# Substitutions in a nanobody directed at a bacterial HPt domain

The target is a bacterial protein containing a histidine phosphotransfer (HPt) domain. The site is a largely helical surface that mixes hydrophobic, polar and charged side chains.

Target sequence: MSEMTRESVLHDMQEAADRMGLDLEDLQEMIVDVLDDFQEKVKQLQEALNTGDHSTVKAISHDIKGAAANYGLELPSQLASEVEKDFEGQPLEAAKKLVAVVETLCGLNLDQE

Starting nanobody (VHH), 121 residues: QVQLVESGGGLVQAGGSLRLSCAASGFISDNPIYHWYRQAPGKEREWVAAIIVNLDKTHYADSVKGRFTISRDNAKNTVYLQMNSLKPEDTAVYYCNVVNPDDDDGYKQYWGQGTQVTVSA

A model of the two together, with the target as the first chain:
Amino acid sequence: MSEMTRESVLHDMQEAADRMGLDLEDLQEMIVDVLDDFQEKVKQLQEALNTGDHSTVKAISHDIKGAAANYGLELPSQLASEVEKDFEGQPLEAAKKLVAVVETLCGLNLDQE
Amino acid sequence: QVQLVESGGGLVQAGGSLRLSCAASGFISDNPIYHWYRQAPGKEREWVAAIIVNLDKTHYADSVKGRFTISRDNAKNTVYLQMNSLKPEDTAVYYCNVVNPDDDDGYKQYWGQGTQVTVSA
């Protein structure tokens, strides 16, 4: 079963909107800018992974963690936190999952009803 | 500890302008999101505008679009709300809010004490 569907993500975004005192529609307008930023960051993350640049991987993951949390995107925030904190293990696996999750989010049309 | 102090509120005639400031002190992450909210007596708090600092992107509630502008100075410690063509229905206490995503909880919100804006007919 997919843990990340358009419906489940919009549900989580509604909870974030409620915390902020926004209508979901307003949050959906803002999420476009966040996802555009995530797409650029995913490209940079892939390059840093390919070159073994762990400090850049950590910095990008930190940025994604915070932005995702603000907008109720729980799975990418959790994965980014794992990448940021796991420098003794295999951050590559968590980072690859994060890249895939970001690409999935971009395909869900979260800015629409 | 992050502290936010709003200023610039006051009494203004309809059609007039005011510029609100939100001065932030303390540690703020490199990816903050600032919001302005407002609350009129007896009404629920209403979101007004947001600036996503990292992206330099702004968003506005429909009720203020075209009249209000949220901005930030180059020092990155102060956020502004320029309010033009003010209407009596803009009368409210205006609050600055910043969302700081750097802690282990995923985010924290910080609020100012508010500044009163009163627009007379």
């Amino acid at each position: 079963m997919s843990e990340m569907t358009r419906e489940s993500v919009l549900h989580d975004m509604q909870e974030a909107a409620d915390r902020m005192g926004l209508d979901l529609e307003d949050l959906q307008e803002m999420i476009v800018d966040v996802l555009d930023d995530f797409q650029e960051k995913v490209k940079q993350l892939q390059e840093a992974l390919n070159t073994g640049d762990h400090s850049t991987v950590k910095a990008i993951s930190h940025d994604i963690k915070g932005a995702a949390a603000n907008y109720g995107l729980e799975l990418p925030s959790q994965l980014a936190s794992e990448v940021e904190k796991d420098f003794e293990g295999q951050p590559l696996e968590a980072a690859k999952k994060l890249v895939a999750v970001v690409e999935t989010l971009c395909g869900l049309n979260l800015d629409q009803e | 500890q992050v502290q936010l102090v709003e200023s610039g509120g006051g009494l203004v005639q309809a059609g007039g302008s005011l510029r609100l400031s939100c001065a932030a002190s303390g540690f703020i992450s490199d990816n903050p999101i600032y919001h302005w909210y407002r609350q009129a007596p007896g009404k629920e708090r209403e979101w007004v505008a947001a600036i996503i600092v990292n992206l330099d992107k702004t968003h506005y509630a429909d009720s203020v679009k075209g009249r209000f502008t949220i901005s930030r100075d180059n020092a990155k410690n102060t956020v502004y709300l320029q309010m033009n063509s003010l209407k009596p229905e803009d009368t409210a206490v205006y609050y600055c809010n910043v969302v700081n995503p750097d802690d282990d909880d995923g985010y924290k919100q910080y609020w100012g004490q508010g500044t009163q804006v009163t627009v007379s007919a």

Numbering runs sequentially along each chain and follows no antibody scheme. All structures and binding outcomes here come from computation, not experiment.

Initially, the binder's CDR2 lies against target M30, D33 and D37, and its framework meets target M20, L22 and D26. CDR1 covers target N70 and Y71, while CDR3 reaches target R19, G66, A69 and N70. Each mutant is compared with the baseline, the best design up to that point.

## 1. H59->I

The CDR2 substitution H59->I is predicted to destabilize the complex. Binder H59 rests against target M30 and hydrogen-bonds to target D33, a bond that an isoleucine side chain cannot make. That loss is a plausible cause, but the mutant cannot be placed reliably, so its contacts are unknown. H59 stays.

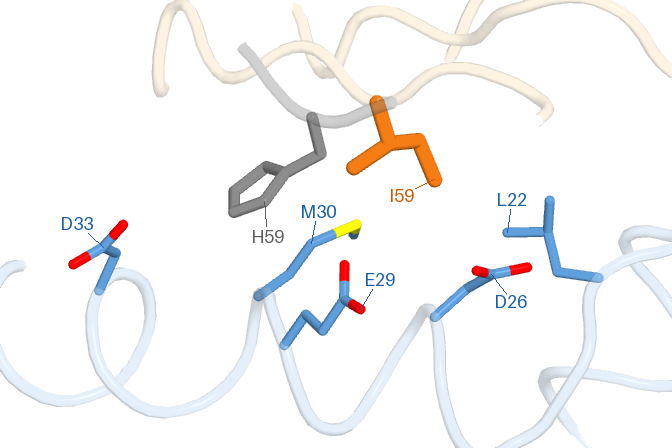
H59->I, with the old side chain in gray, the new one in orange, and target L22, D26, E29, M30 and D33 in blue. These views use one predicted model apiece and draw its polar contacts as dashes; the text counts only contacts that most of the models share.

## 2. G106->P

Relative to the baseline, G106->P in CDR3 seems to favor complex formation in the model, and it is carried forward. Glycine grazes target G66 and A69, and proline only A69. Nearby, binder Y107 loses its hydrogen bond to target R19, while binder Q109 gains one to that residue's backbone. With so little direct contact, proline may act by restricting the loop's shape.

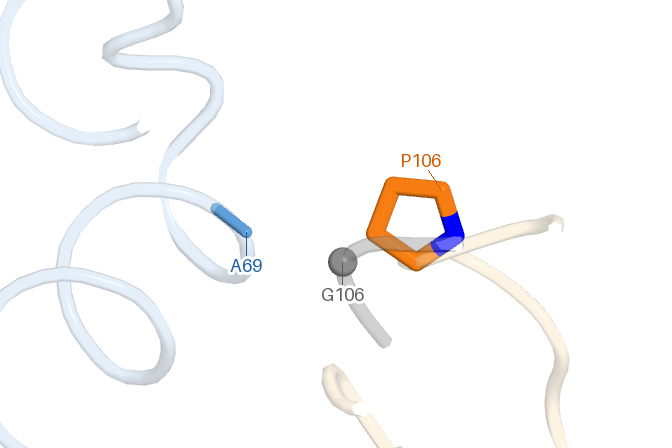
G106->P beside target A69.

## 3. L55->I + K108->G

The L55->I + K108->G mutant gains greatly in predicted affinity and becomes the baseline. In CDR2, L55 contacts target D37, whereas I55 also reaches D33 and D36. In CDR3, K108 has no lasting contact and G108 only brushes target N70.

The binder shifts, forming hydrogen bonds from its S29, N31 backbone and H35 to target D63, K41 and Y71, respectively. Other contacts lapse, including the bond from binder D102 to target H62. Neither substitution can be credited alone.

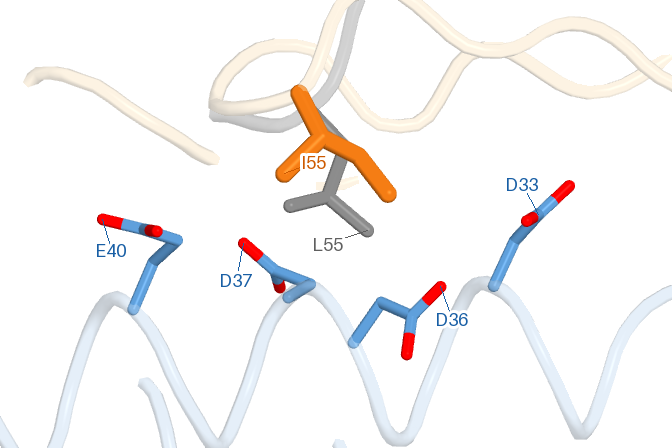
L55->I with target D33, D36, D37 and E40, the old binder superposed on the new pose.

## 4. I33->F

For the CDR1 mutant I33->F, binding is expected to deteriorate, so I33 remains. Isoleucine sits against target Y71, and phenylalanine additionally reaches V34, D37 and A67. However, the hydrogen bonds from binder S29 to target D63 and binder N31 to target K41 disappear. The larger ring may gain its packing at the expense of neighboring polar contacts.

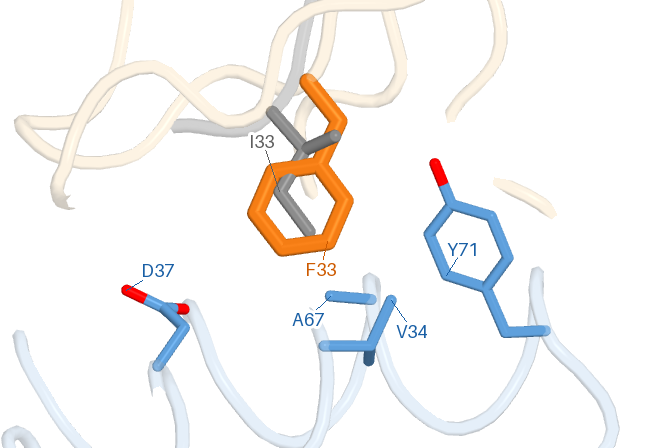
I33->F among target V34, D37, A67 and Y71.

## 5. P101->D

P101->D in CDR3 strongly destabilizes the modelled complex and is discarded. Proline lies against target H62, K65 and G66, with a backbone hydrogen bond to H62. Aspartate merely skims target K65, A69 and N70, and CDR1 loses contacts too. A flexible, charged side chain appears to be a poor replacement for a compact ring against this helix.

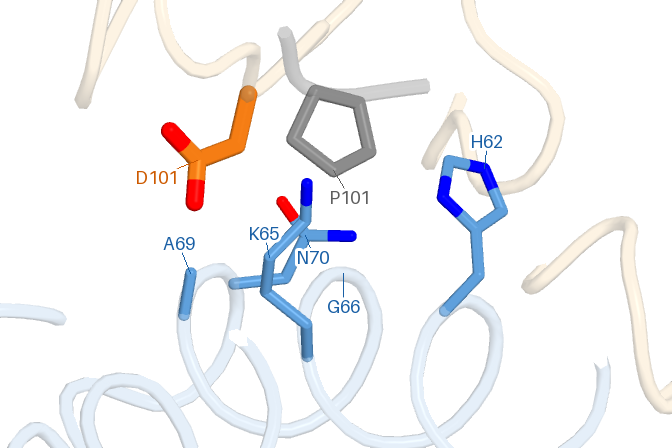
P101->D with target H62, K65, G66, A69 and N70.

## 6. N100->G

Compared with the baseline, N100->G in CDR3 is predicted to favor complex formation, and it is adopted. Asparagine only grazes target H62, and glycine target N70, but the pose changes. Binder D30 now contacts and hydrogen-bonds to target H62, and binder N31 settles against target G66, while the CDR1 hydrogen bonds gained in mutant 3 are lost. Removing the side chain may provide the room or backbone freedom for this arrangement.

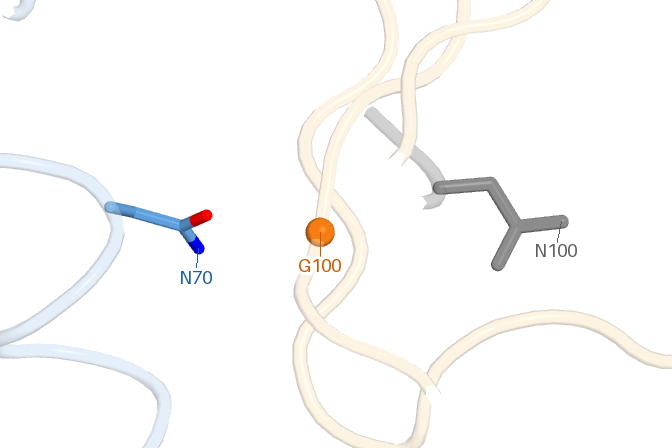
N100->G near target N70, the old binder superposed on the new pose.

## 7. P101->I

The P101->I mutant loses predicted affinity and is set aside. In this baseline, proline contacts target G66, and isoleucine adds K65 and A69. The binder moves, recovering the earlier CDR1 hydrogen bonds but separating its D30 from target H62 and its N31 from target G66. Proline's backbone constraint may matter more than extra hydrophobic contact.

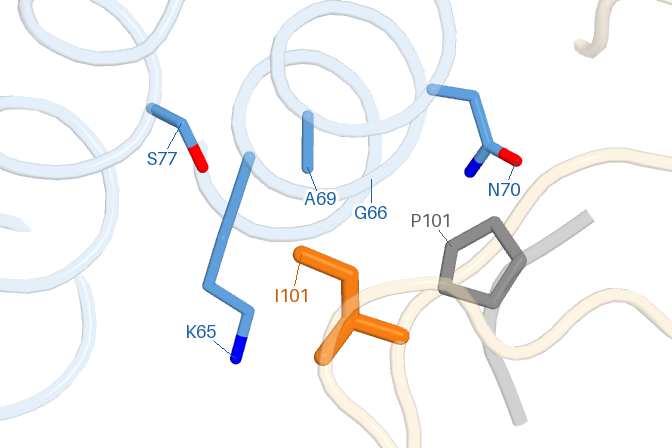
P101->I with target K65, G66, A69, N70 and S77.

## 8. Q109->V

With Q109->V in CDR3, computed binding deteriorates sharply, and Q109 is retained. Glutamine hydrogen-bonds to the backbone of target R19, whereas the shorter, nonpolar valine makes no persistent contact. Binder N31 also loses its bond to the backbone of target A67. Glutamine's reach and amide group probably secure this edge of the interface.

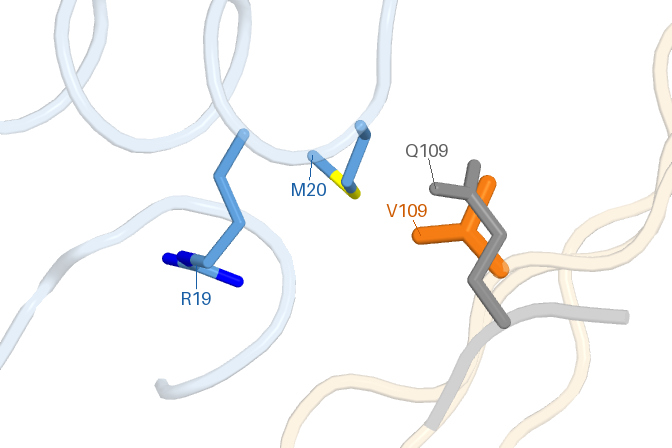
Q109->V beside target R19 and M20.

## 9. I55->N + G100->T

Together, I55->N + G100->T are predicted to destabilize the complex severely, and neither is kept. Binder I55 lies along target D33, V34 and D37, and asparagine trades this packing for a hydrogen bond to the D33 backbone. Binder T100, like glycine, hardly meets the target. The pose shifts, undoing the CDR1 contacts gained in mutant 6. Lost packing, reduced loop freedom or both could be responsible.

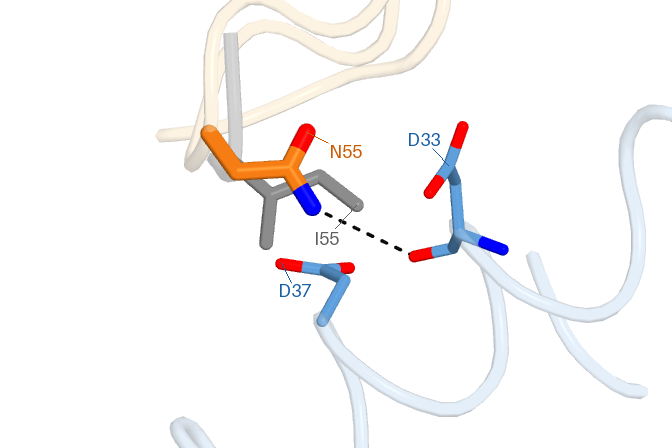
I55->N with target D33 and D37, the old binder superposed on the new pose.

## 10. N54->H

Relative to the baseline, N54->H in CDR2 seems to strongly disfavor complex formation in the model. Asparagine hydrogen-bonds to target D63. Histidine instead bonds to target D37 and Q44 and leans on E40 and K41. In the shifted pose, binder N31 leaves target A67 and binder H35 leaves target L22. The new contacts apparently fail to compensate, and N54 stays.

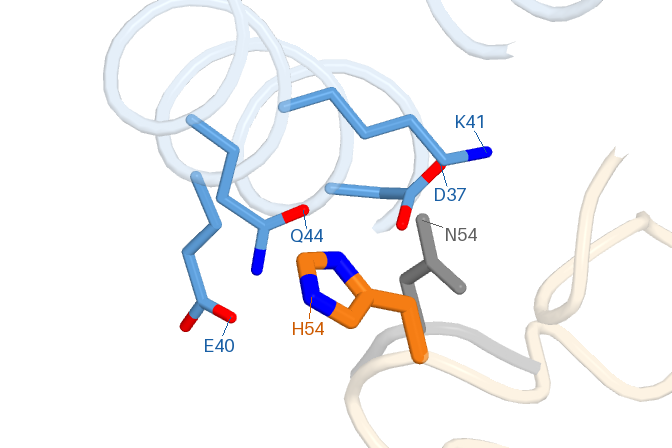
N54->H with target D37, E40, K41 and Q44, the old binder superposed on the new pose.

## 11. K57->N

The CDR2 mutant K57->N suffers a large loss of predicted affinity and is dropped. Both side chains contact target D33, and asparagine even adds a hydrogen bond to it. However, lysine's positive charge probably suits this acidic stretch better. The loss of hydrogen bonds from CDR1 to target H62 and A67 may also contribute.

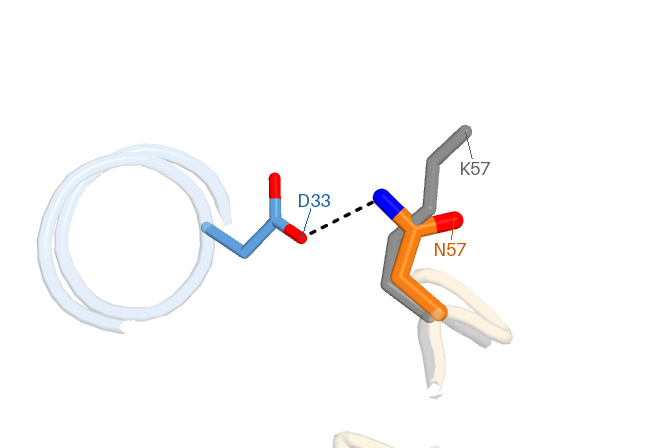
K57->N beside target D33.

## 12. G100->F

For G100->F, binding is predicted to deteriorate, so glycine remains. Both residues make only glancing contact with target N70, and the contacts do not explain the result. A preference for glycine's backbone freedom would fit the asparagine and threonine variants as well.

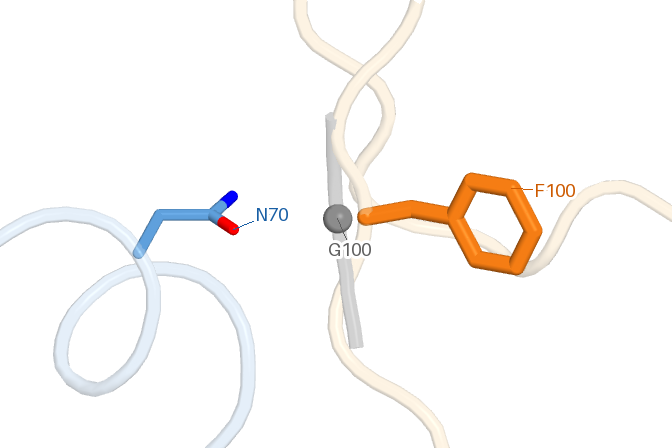
G100->F near target N70.

## 13. P101->L

P101->L destabilizes the computed complex and is not retained. Leucine makes a backbone hydrogen bond to target H62 but gives up proline's contact with target G66. The binder shifts, its D30 leaving target H62 and its N31 leaving target G66. Together with the aspartate and isoleucine mutants, this suggests that proline holds the loop in a shape that also supports CDR1.

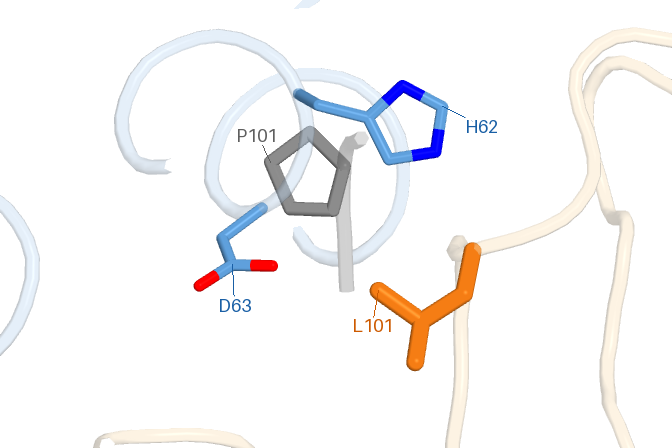
P101->L with target H62 and D63, the old binder superposed on the new pose.

## 14. I33->P

Against the baseline, I33->P is expected to strongly disfavor complex formation, and it is rejected. Isoleucine here touches target N70 and Y71, but proline keeps only N70. Binder D30 and N31 also lose their contacts with target H62 and G66, respectively. Proline may both underfill the space beside target Y71 and distort CDR1.

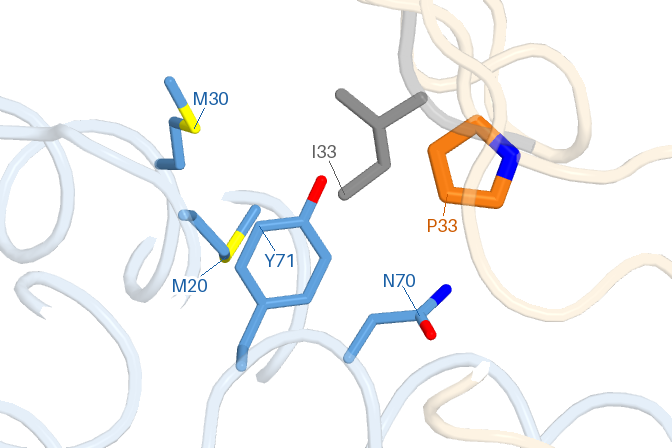
I33->P with target M20, M30, N70 and Y71.

## 15. I33->V + Q109->Y

The I33->V + Q109->Y mutant loses a great deal of predicted affinity, and the baseline stands. The smaller valine only brushes target M30, N70 and Y71. Tyrosine lies against target R19 and M20 but lacks glutamine's hydrogen bond to the R19 backbone. Either change could be costly, and their effects cannot be separated.

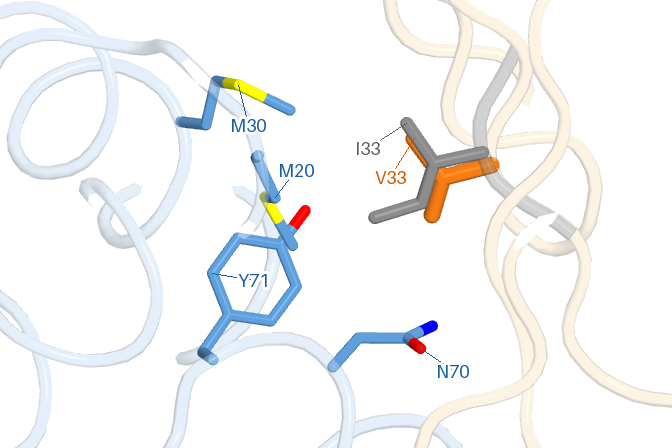
I33->V with target M20, M30, N70 and Y71.

## 16. I33->L + Y107->D

For I33->L + Y107->D, modelled binding deteriorates markedly, and both substitutions are discarded. Leucine keeps contact with target Y71 but loses N70. In CDR3, Y107 rests against target R19, whereas aspartate only skims target G66. The pose shifts, and CDR1 loses contacts with target H62 and G66. Removing the aromatic ring or altering the branching at binder position 33 could each contribute.

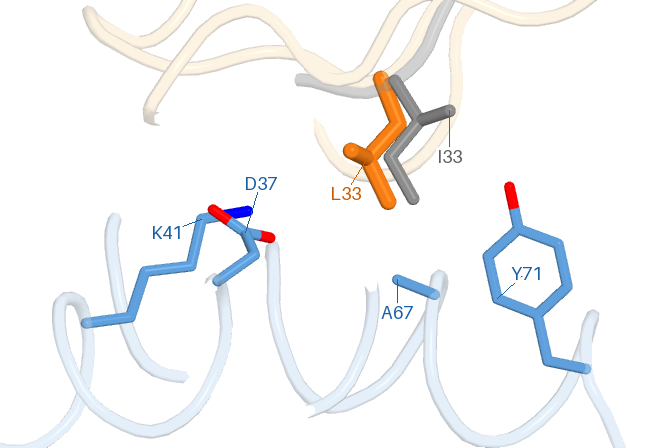
I33->L with target D37, K41, A67 and Y71, the old binder superposed on the new pose.

## The resulting design and the target's preferences

The best design is mutant 6, which carries L55->I + N100->G + G106->P + K108->G. It is predicted to bind far better than the starting nanobody, and its interface is modelled with confidence.

Final sequence: QVQLVESGGGLVQAGGSLRLSCAASGFISDNPIYHWYRQAPGKEREWVAAIIVNIDKTHYADSVKGRFTISRDNAKNTVYLQMNSLKPEDTAVYYCNVVGPDDDDPYGQYWGQGTQVTVSA

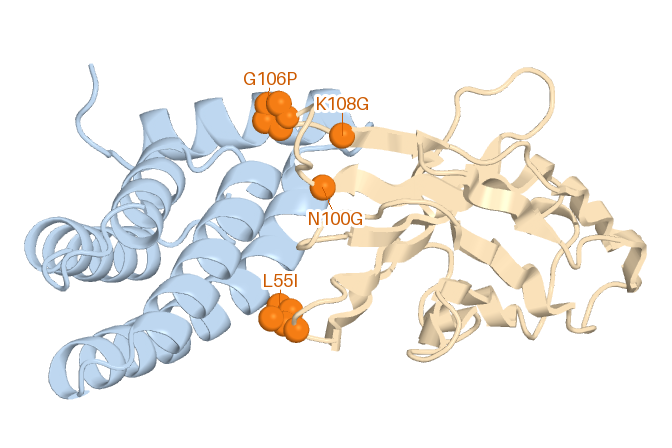
The final complex, with the target in pale blue, the binder in pale orange, and side chains that differ from the start as orange spheres.

The predictions favor a binder that covers the target's hydrophobic residues with nonpolar or aromatic side chains. Binder I33 meets target Y71 and neighboring N70, and binder I55 lies along target D33, V34 and D37. Binder H35, Y37, W47, A50, I52 and V99 cover the region around target M20, L22 and M30, although these positions are not varied here.

Around this packing, the models favor well-placed polar groups. Binder D30 hydrogen-bonds to target H62, and the amides of binder N31 and N54 to target D63. Target D33 is met by the binder's positively charged K57 and hydrogen-bonding H59. Target R19 is held by the aromatic ring of binder Y107 and the long amide side chain of binder Q109.

In CDR3, loop shape appears to matter, with glycine favored at 100 and proline at 101 and 106. The benefit of binder I55 and G108 is seen only as a pair.

The predictions argue against a bulky ring or proline at binder position 33, histidine at 54, loss of charge at 57, aliphatic residues at 59 or 109, and replacement of G100 or P101. Extra contacts at one position tend not to improve predicted binding when CDR1 loses its hold on the target helix running from H62 to Y71.